# Substitutions in a minibinder against a putative molybdopterin-dependent oxidoreductase

Target, a putative molybdopterin-dependent oxidoreductase: MTSLLVLSLCFGLAPTTASASAPAAAKVESLPFDPSAWKDLAQVELRVTESGKPVTYTGVPLAIVLKGQLEGKPAMAALRSLSDQVILVTAADGYRTAVSAAAVGMDPKGERYLLALKREGQPLGDQQGPVRLIVTGDPMHVRWVRMVSSLALVKIDLGN

Starting minibinder: SDYTKEEVVDVINFQIEMSGAYAKLQGFPAENLSEKEKKERLEEIAEEVKDAAEYIPSEGTIRNIVYDISDYSGLSEKEVEKAVRKALS

Folding the sequences together gives this model.
Amino acid sequence: MTSLLVLSLCFGLAPTTASASAPAAAKVESLPFDPSAWKDLAQVELRVTESGKPVTYTGVPLAIVLKGQLEGKPAMAALRSLSDQVILVTAADGYRTAVSAAAVGMDPKGERYLLALKREGQPLGDQQGPVRLIVTGDPMHVRWVRMVSSLALVKIDLGN
Amino acid sequence: SDYTKEEVVDVINFQIEMSGAYAKLQGFPAENLSEKEKKERLEEIAEEVKDAAEYIPSEGTIRNIVYDISDYSGLSEKEVEKAVRKALS
Repeated sequence: MTSLLVLSLCFGLAPTTASASAPAAAKVESLPFDPSAWKDLAQVELRVTESGKPVTYTGVPLAIVLKGQLEGKPAMAALRSLSDQVILVTAADGYRTAVSAAAVGMDPKGERYLLALKREGQPLGDQQGPVRLIVTGDPMHVRWVRMVSSLALVKIDLGN
Repeated sequence: SDYTKEEVVDVINFQIEMSGAYAKLQGFPAENLSEKEKKERLEEIAEEVKDAAEYIPSEGTIRNIVYDISDYSGLSEKEVEKAVRKALS
């Protein structure tokens, strides 16, 4: 009797059914991360303002990592499939940011989202490199992740 | 590595909190502030950063915050780190 009452109270005190249980893991897909291969691609130069000073970053569009999601598909369908997804950018030191996957997919020229390999014509130093994410138009550089070590496509489960 | 929805939301909340904290740096042009005013502003920013750091607690997060505040404010990394770590303690 007492043990059954204790079990009932524990069960009853967790009244949240399936919806209140531990959140389901997000669907995660690793994106290609190959800086050595990127050096062989056409390089993009972005001139930005960094803390009030003009700086030029050189690299490749972040959109290149979405090639598998975008190639061989009708453009609107591919972009629509990215609308509930983010690219999670993780640094070697544990710093992270998220950017809209659809926004990146709409930026094939890398005018908004650049995987930078060089700053002012020089390879990035040990504190920033080998890869830094540049996000133009941000007034604050919270999303300019240094030492990028991985990229993941993450789908936010909206009840599917 | 796998991520939970909560971890992704934490990254987004960190971005929001840091944007608010960093907006206060726009009123921090060193040429127009006394040393006392610079210190007071740094302490205020450090308190807001404390809240943001709870979303992604790591030494990498602290180091990036120190770099960014130092770069925006013109204050040394050593001075900024001292204030940030004091707020976190």

Nothing here is measured experimentally; both the structures and the effects on binding are computational predictions.

## Candidate 1: Q15L

Q15L is disfavored by the calculation relative to the starting design, the initial baseline. On binder helix 1, Q15 hydrogen-bonds to target T97 and lies against V142 and R143. Leucine cannot form that side-chain bond, which may be why the candidate has no reliable placement on the target.

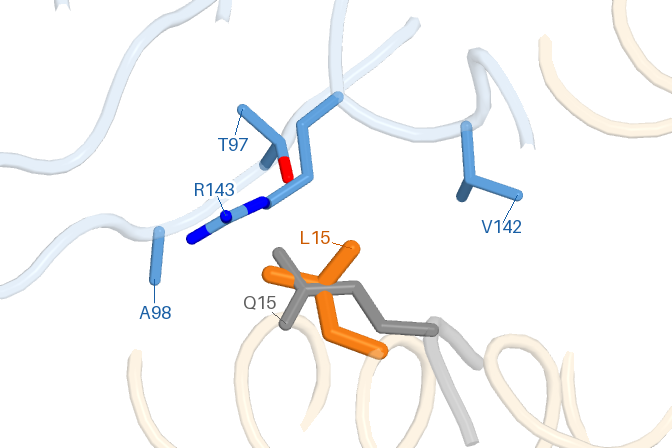
Q15L overlaid on the earlier pose, with the old side chain gray, the new one orange, and target T97, A98, V142 and R143 blue. Throughout, dashed lines are the polar contacts of just the one model drawn; the text counts only contacts that most of the models share.

## Candidate 2: N64H

With N64H, computed binding goes up sharply, and this candidate becomes the baseline. On helix 3, asparagine hydrogen-bonds to target D93 and R146 and touches Y95. Histidine keeps the D93 bond and rests against all three residues, so its ring plausibly adds packing surface while still satisfying the carboxylate. Nearby, binder D71 gains a salt bridge to target R146, although binder Y67 loses its hydrogen bond to target Q127.

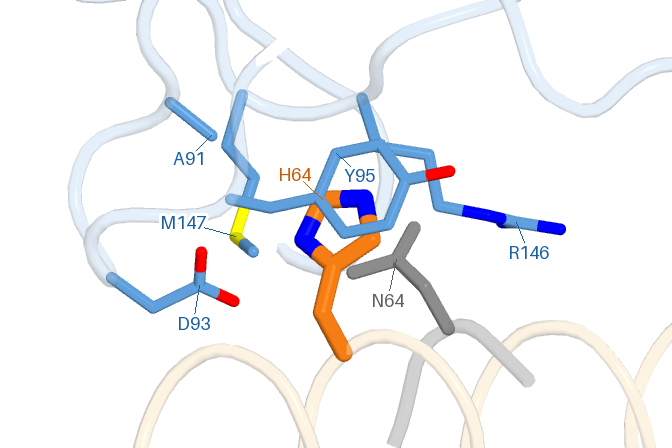
N64H beside target D93, Y95 and R146.

## Candidate 3: F14M, M18I and A23L

Together, F14M, M18I and A23L are predicted to be severely damaging. The original helix 1 residues contact target Y95, V142 and M140, respectively, whereas the candidate yields no dependable complex. Reshaping these side chains may spoil a close hydrophobic fit, but no single substitution can be blamed.

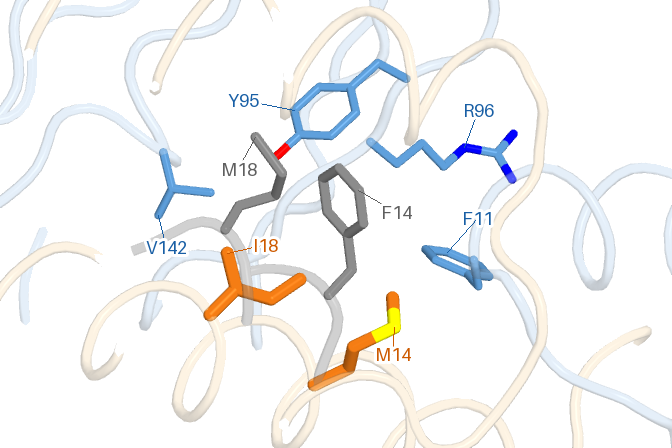
M18I and F14M near target Y95, R96 and V142.

## Candidate 4: V8A, Y67W and D71K

The candidate carrying V8A, Y67W and D71K is far inferior by the score. In the baseline, V8 meets target I156, Y67 lies against target Q127 and R146, and D71 pairs with that same arginine. The new arrangement is uncertain. Lysine could repel R146, though the smaller alanine or bulkier tryptophan may matter as much.

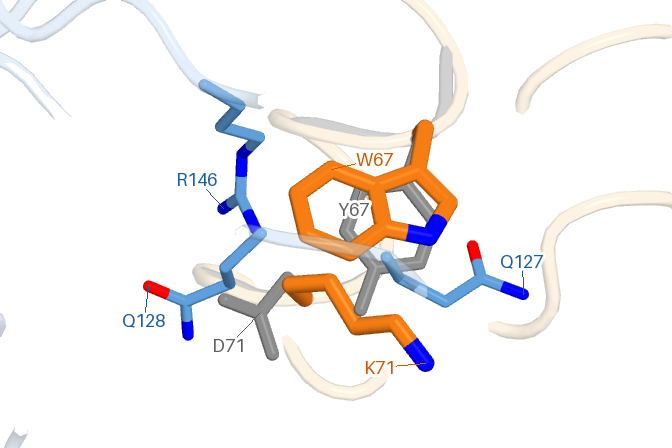
Y67W and D71K overlaid on the earlier pose, with target Q127, Q128 and R146.

## Candidate 5: F14V

Computed binding goes down steeply with F14V. Binder F14 leans on target Y95, and with valine there is no trustworthy pose. A short, branched side chain probably lacks the reach and flat surface that phenylalanine offers the tyrosine.

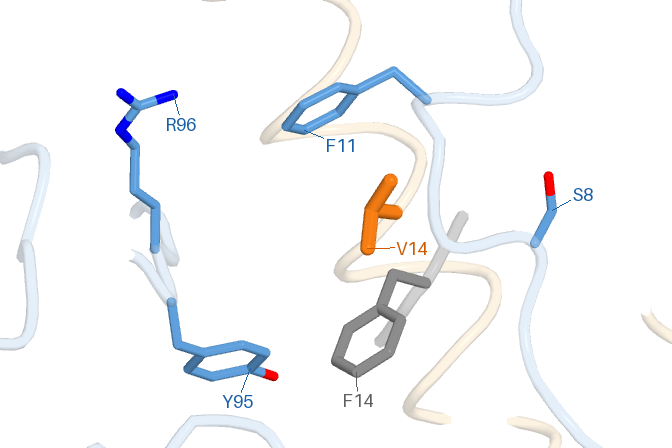
F14V near target Y95 and R96.

## Candidate 6: Y22H

The calculation strongly disfavors Y22H. From helix 1, Y22 covers the target loop residues M140, H141 and V142, while the histidine candidate cannot be positioned with confidence. Aromaticity alone seems insufficient, perhaps because the smaller, more polar ring covers this partly hydrophobic patch poorly.

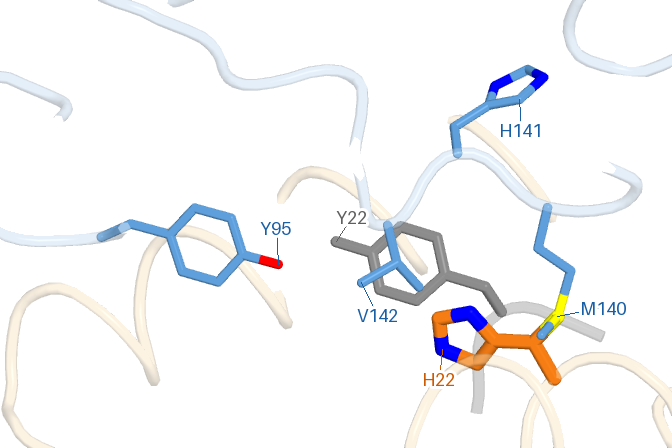
Y22H with target Y95, M140, H141 and V142.

## Candidate 7: Y67K

Y67K is computed to be unfavorable. The helix 3 tyrosine touches target Q127 and R146, but lysine retains only Q127. Binder D68 also loses its packing against R146, and binder Y72 its hydrogen bond to target E50. A flexible cation is presumably a poorer neighbor for arginine than an aromatic ring is.

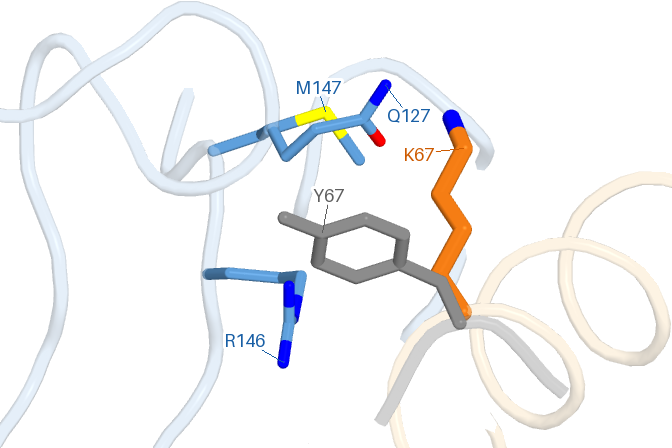
Y67K beside target Q127, R146 and M147.

## Candidate 8: I65A

I65A brings a large drop in computed binding. Isoleucine on helix 3 sits against target Y95, whereas alanine makes no persistent target contact. Binder H64 gains a hydrogen bond to the target R146 backbone, but binder Q15, D68 and Y72 lose interactions. The isoleucine's bulk may therefore help seat the wider interface.

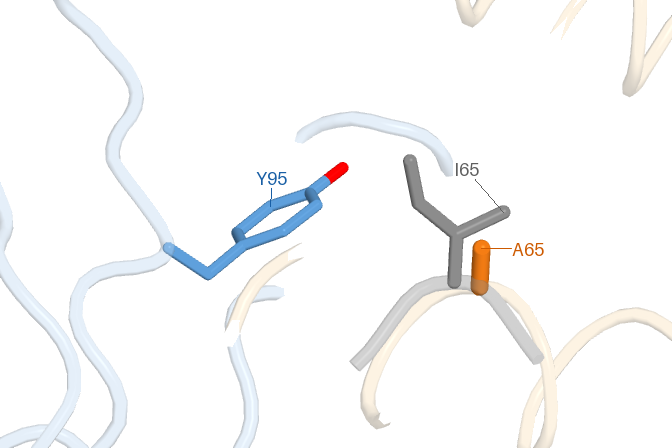
I65A next to target Y95.

## Candidate 9: I65R

At the same position, I65R is heavily disfavored by the calculation. The contact with target Y95 gives way to an unresolved binding mode. Taken with the alanine result, this suggests that the site needs moderate hydrophobic bulk, which a long, charged side chain does not supply.

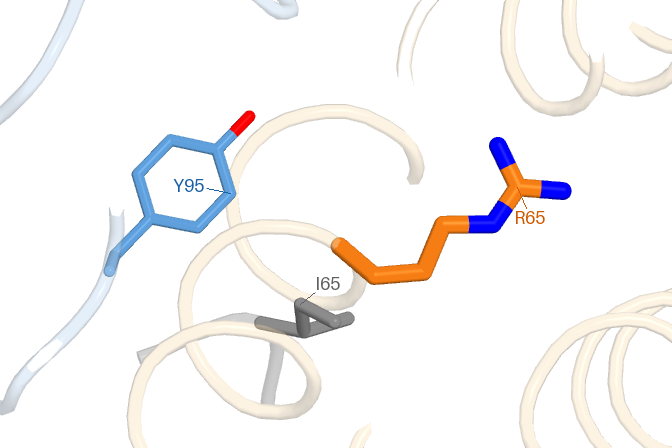
I65R next to target Y95.

## Candidate 10: Y22S

Y22S is predicted to be highly damaging. Tyrosine spans target M140, H141 and V142, and the serine candidate finds no convincing pose. Serine keeps a hydroxyl but has little reach, so the missing ring is the likely cause.

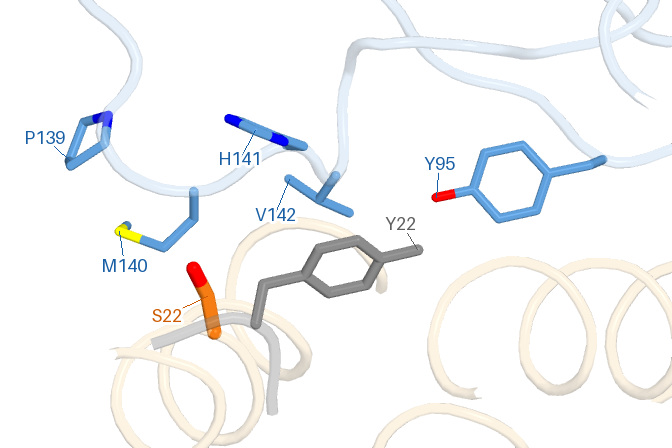
Y22S overlaid on the earlier pose, with target Y95 and P139 through V142.

## Candidate 11: V11R

By the score, V11R is far inferior to the baseline. Binder V11, on helix 1, nestles against the target strand at R96, T97 and A98. With arginine the complex is too uncertain to read, but crowding and repulsion from R96 are both reasonable explanations.

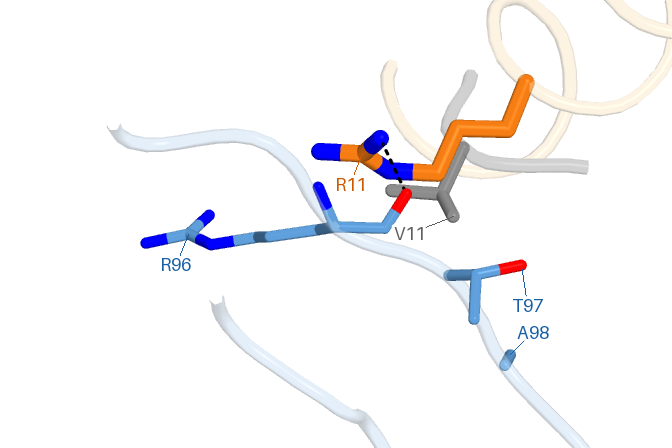
V11R against target R96, T97 and A98.

## Candidate 12: K5M

K5M is predicted to be advantageous and joins N64H in the baseline. Near the start of helix 1, lysine hydrogen-bonds to the backbone of target D157. Methionine instead lies against target A24, A26 and I156, and its backbone hydrogen-bonds to that of A24. These nonpolar neighbors appear to suit methionine well enough to offset losing the contact of binder V8 with I156 and the salt bridge from binder D71 to target R146.

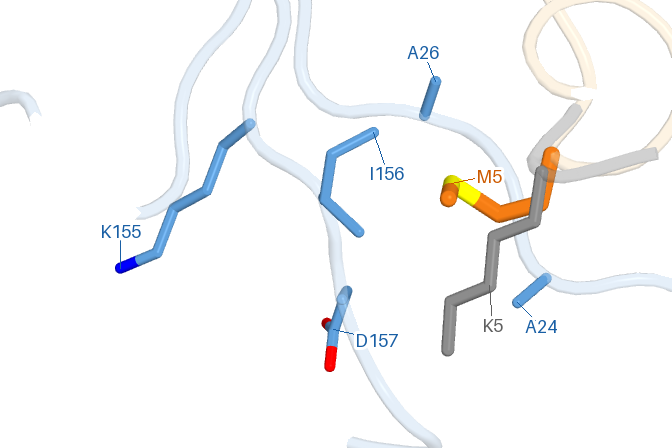
K5M among target A24, A26, I156 and D157.

## Candidate 13: T4S, S19T and A23K

Computed binding goes down when T4S, S19T and A23K are combined. Binder position 4, in a loop, only grazes the target before and after. On helix 1, T19 makes fuller contact with target M140 than serine does, while K23 makes less than alanine. Binder D71 even regains its salt bridge to target R146, so the contacts do not readily explain the decline.

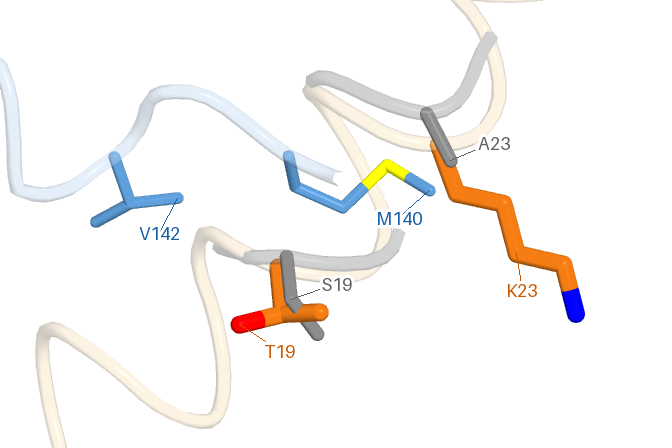
S19T and A23K near target M140 and V142.

## Candidate 14: I12V, Y22I and D71Q

The combination of I12V, Y22I and D71Q is computed to be very unfavorable. In the current baseline, I12 and D71 merely brush target A98 and Q128, respectively, while Y22 hydrogen-bonds to target Y95 and contacts H141 and V142. No credible pose emerges for the candidate. The other substitutions at position 22 make Y22I the main suspect, although it is not isolated here.

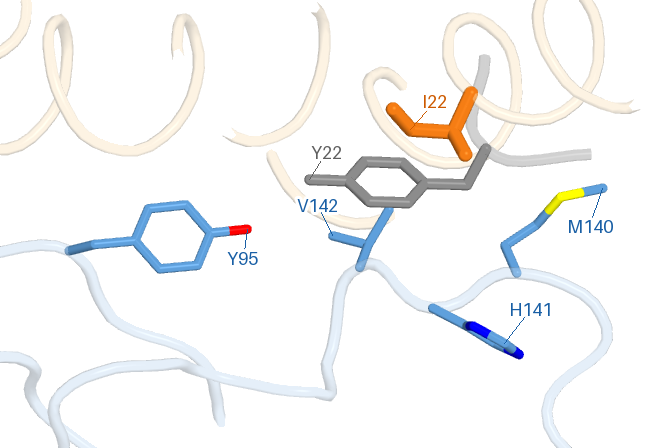
Y22I with target Y95, M140, H141 and V142.

## Candidate 15: Y22V

On its own, Y22V is strongly disfavored by the calculation. Valine contacts target P139 and M140, giving up tyrosine's hydrogen bond to Y95 and its packing against H141 and V142. Contacts also shift as far away as binder M5 and H64. As with histidine and serine, the replacement seems too small to do tyrosine's job.

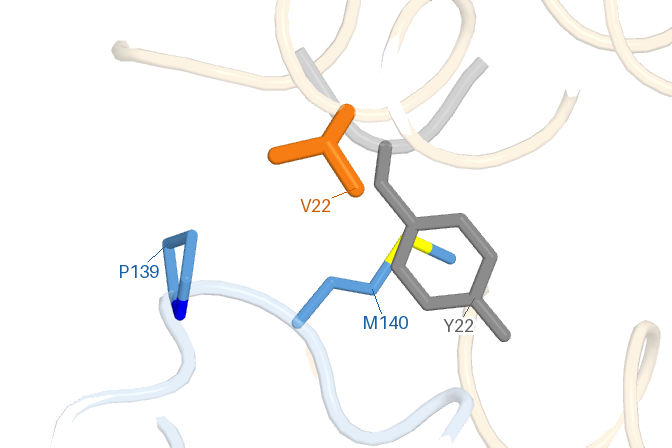
Y22V beside target P139 and M140, with the old binder overlaid on the new pose.

## Candidate 16: Y3L, A23K and A30T

Y3L, A23K and A30T are together favored by the calculation, and all three are carried forward. In the binder's N-terminal loop, L3 keeps the backbone hydrogen bond to target A26 and the contact with V28, but loses tyrosine's contacts with L88 and R96. Binder K23 meets target M140 as alanine does, and binder T30 skims target S51 and G52, where alanine has no lasting contact. Binder T4 gains packing against target P23. These changes offer no clear cause, and A23K also occurs in a disfavored candidate, so credit stays with the group.

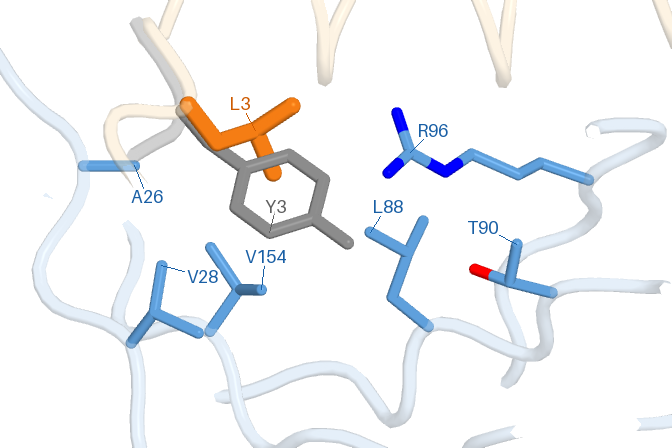
Y3L near target A26, V28, L88 and R96.

## The resulting design

The best design is candidate 16, which carries Y3L, K5M, A23K, A30T and N64H. It is far superior to the start by the score, and its interface is predicted with confidence.

Final sequence: SDLTMEEVVDVINFQIEMSGAYKKLQGFPTENLSEKEKKERLEEIAEEVKDAAEYIPSEGTIRHIVYDISDYSGLSEKEVEKAVRKALS

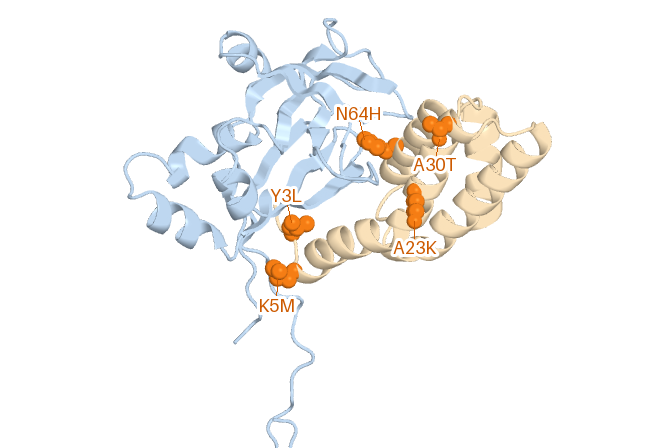
The whole final complex, with the target pale blue, the binder pale orange and side chains that differ from the start as orange spheres.

## What this target wants from a binder

The predictions favor close packing around target Y95, with phenylalanine at binder position 14, isoleucine at 65 and histidine at 64, which also hydrogen-bonds to target D93. Against the target loop from M140 to V142, they favor a large aromatic residue at binder position 22, where every candidate lacking tyrosine fares much worse.

Along the target strand from R96 to A98, the calculation prefers a compact hydrophobic residue at binder position 11 and a hydrogen-bonding glutamine at 15. Near the binder's N-terminus, it favors nonpolar methionine over lysine at 5, with positions 3 and 5 making backbone hydrogen bonds to target A26 and A24. Around target R146, the favored design retains an aromatic Y67 and an acidic D68.

The predictions argue against shrinking binder positions 14, 22 or 65, removing the polar group at 15, or placing positive charge at 11, 65, 67 and possibly 71.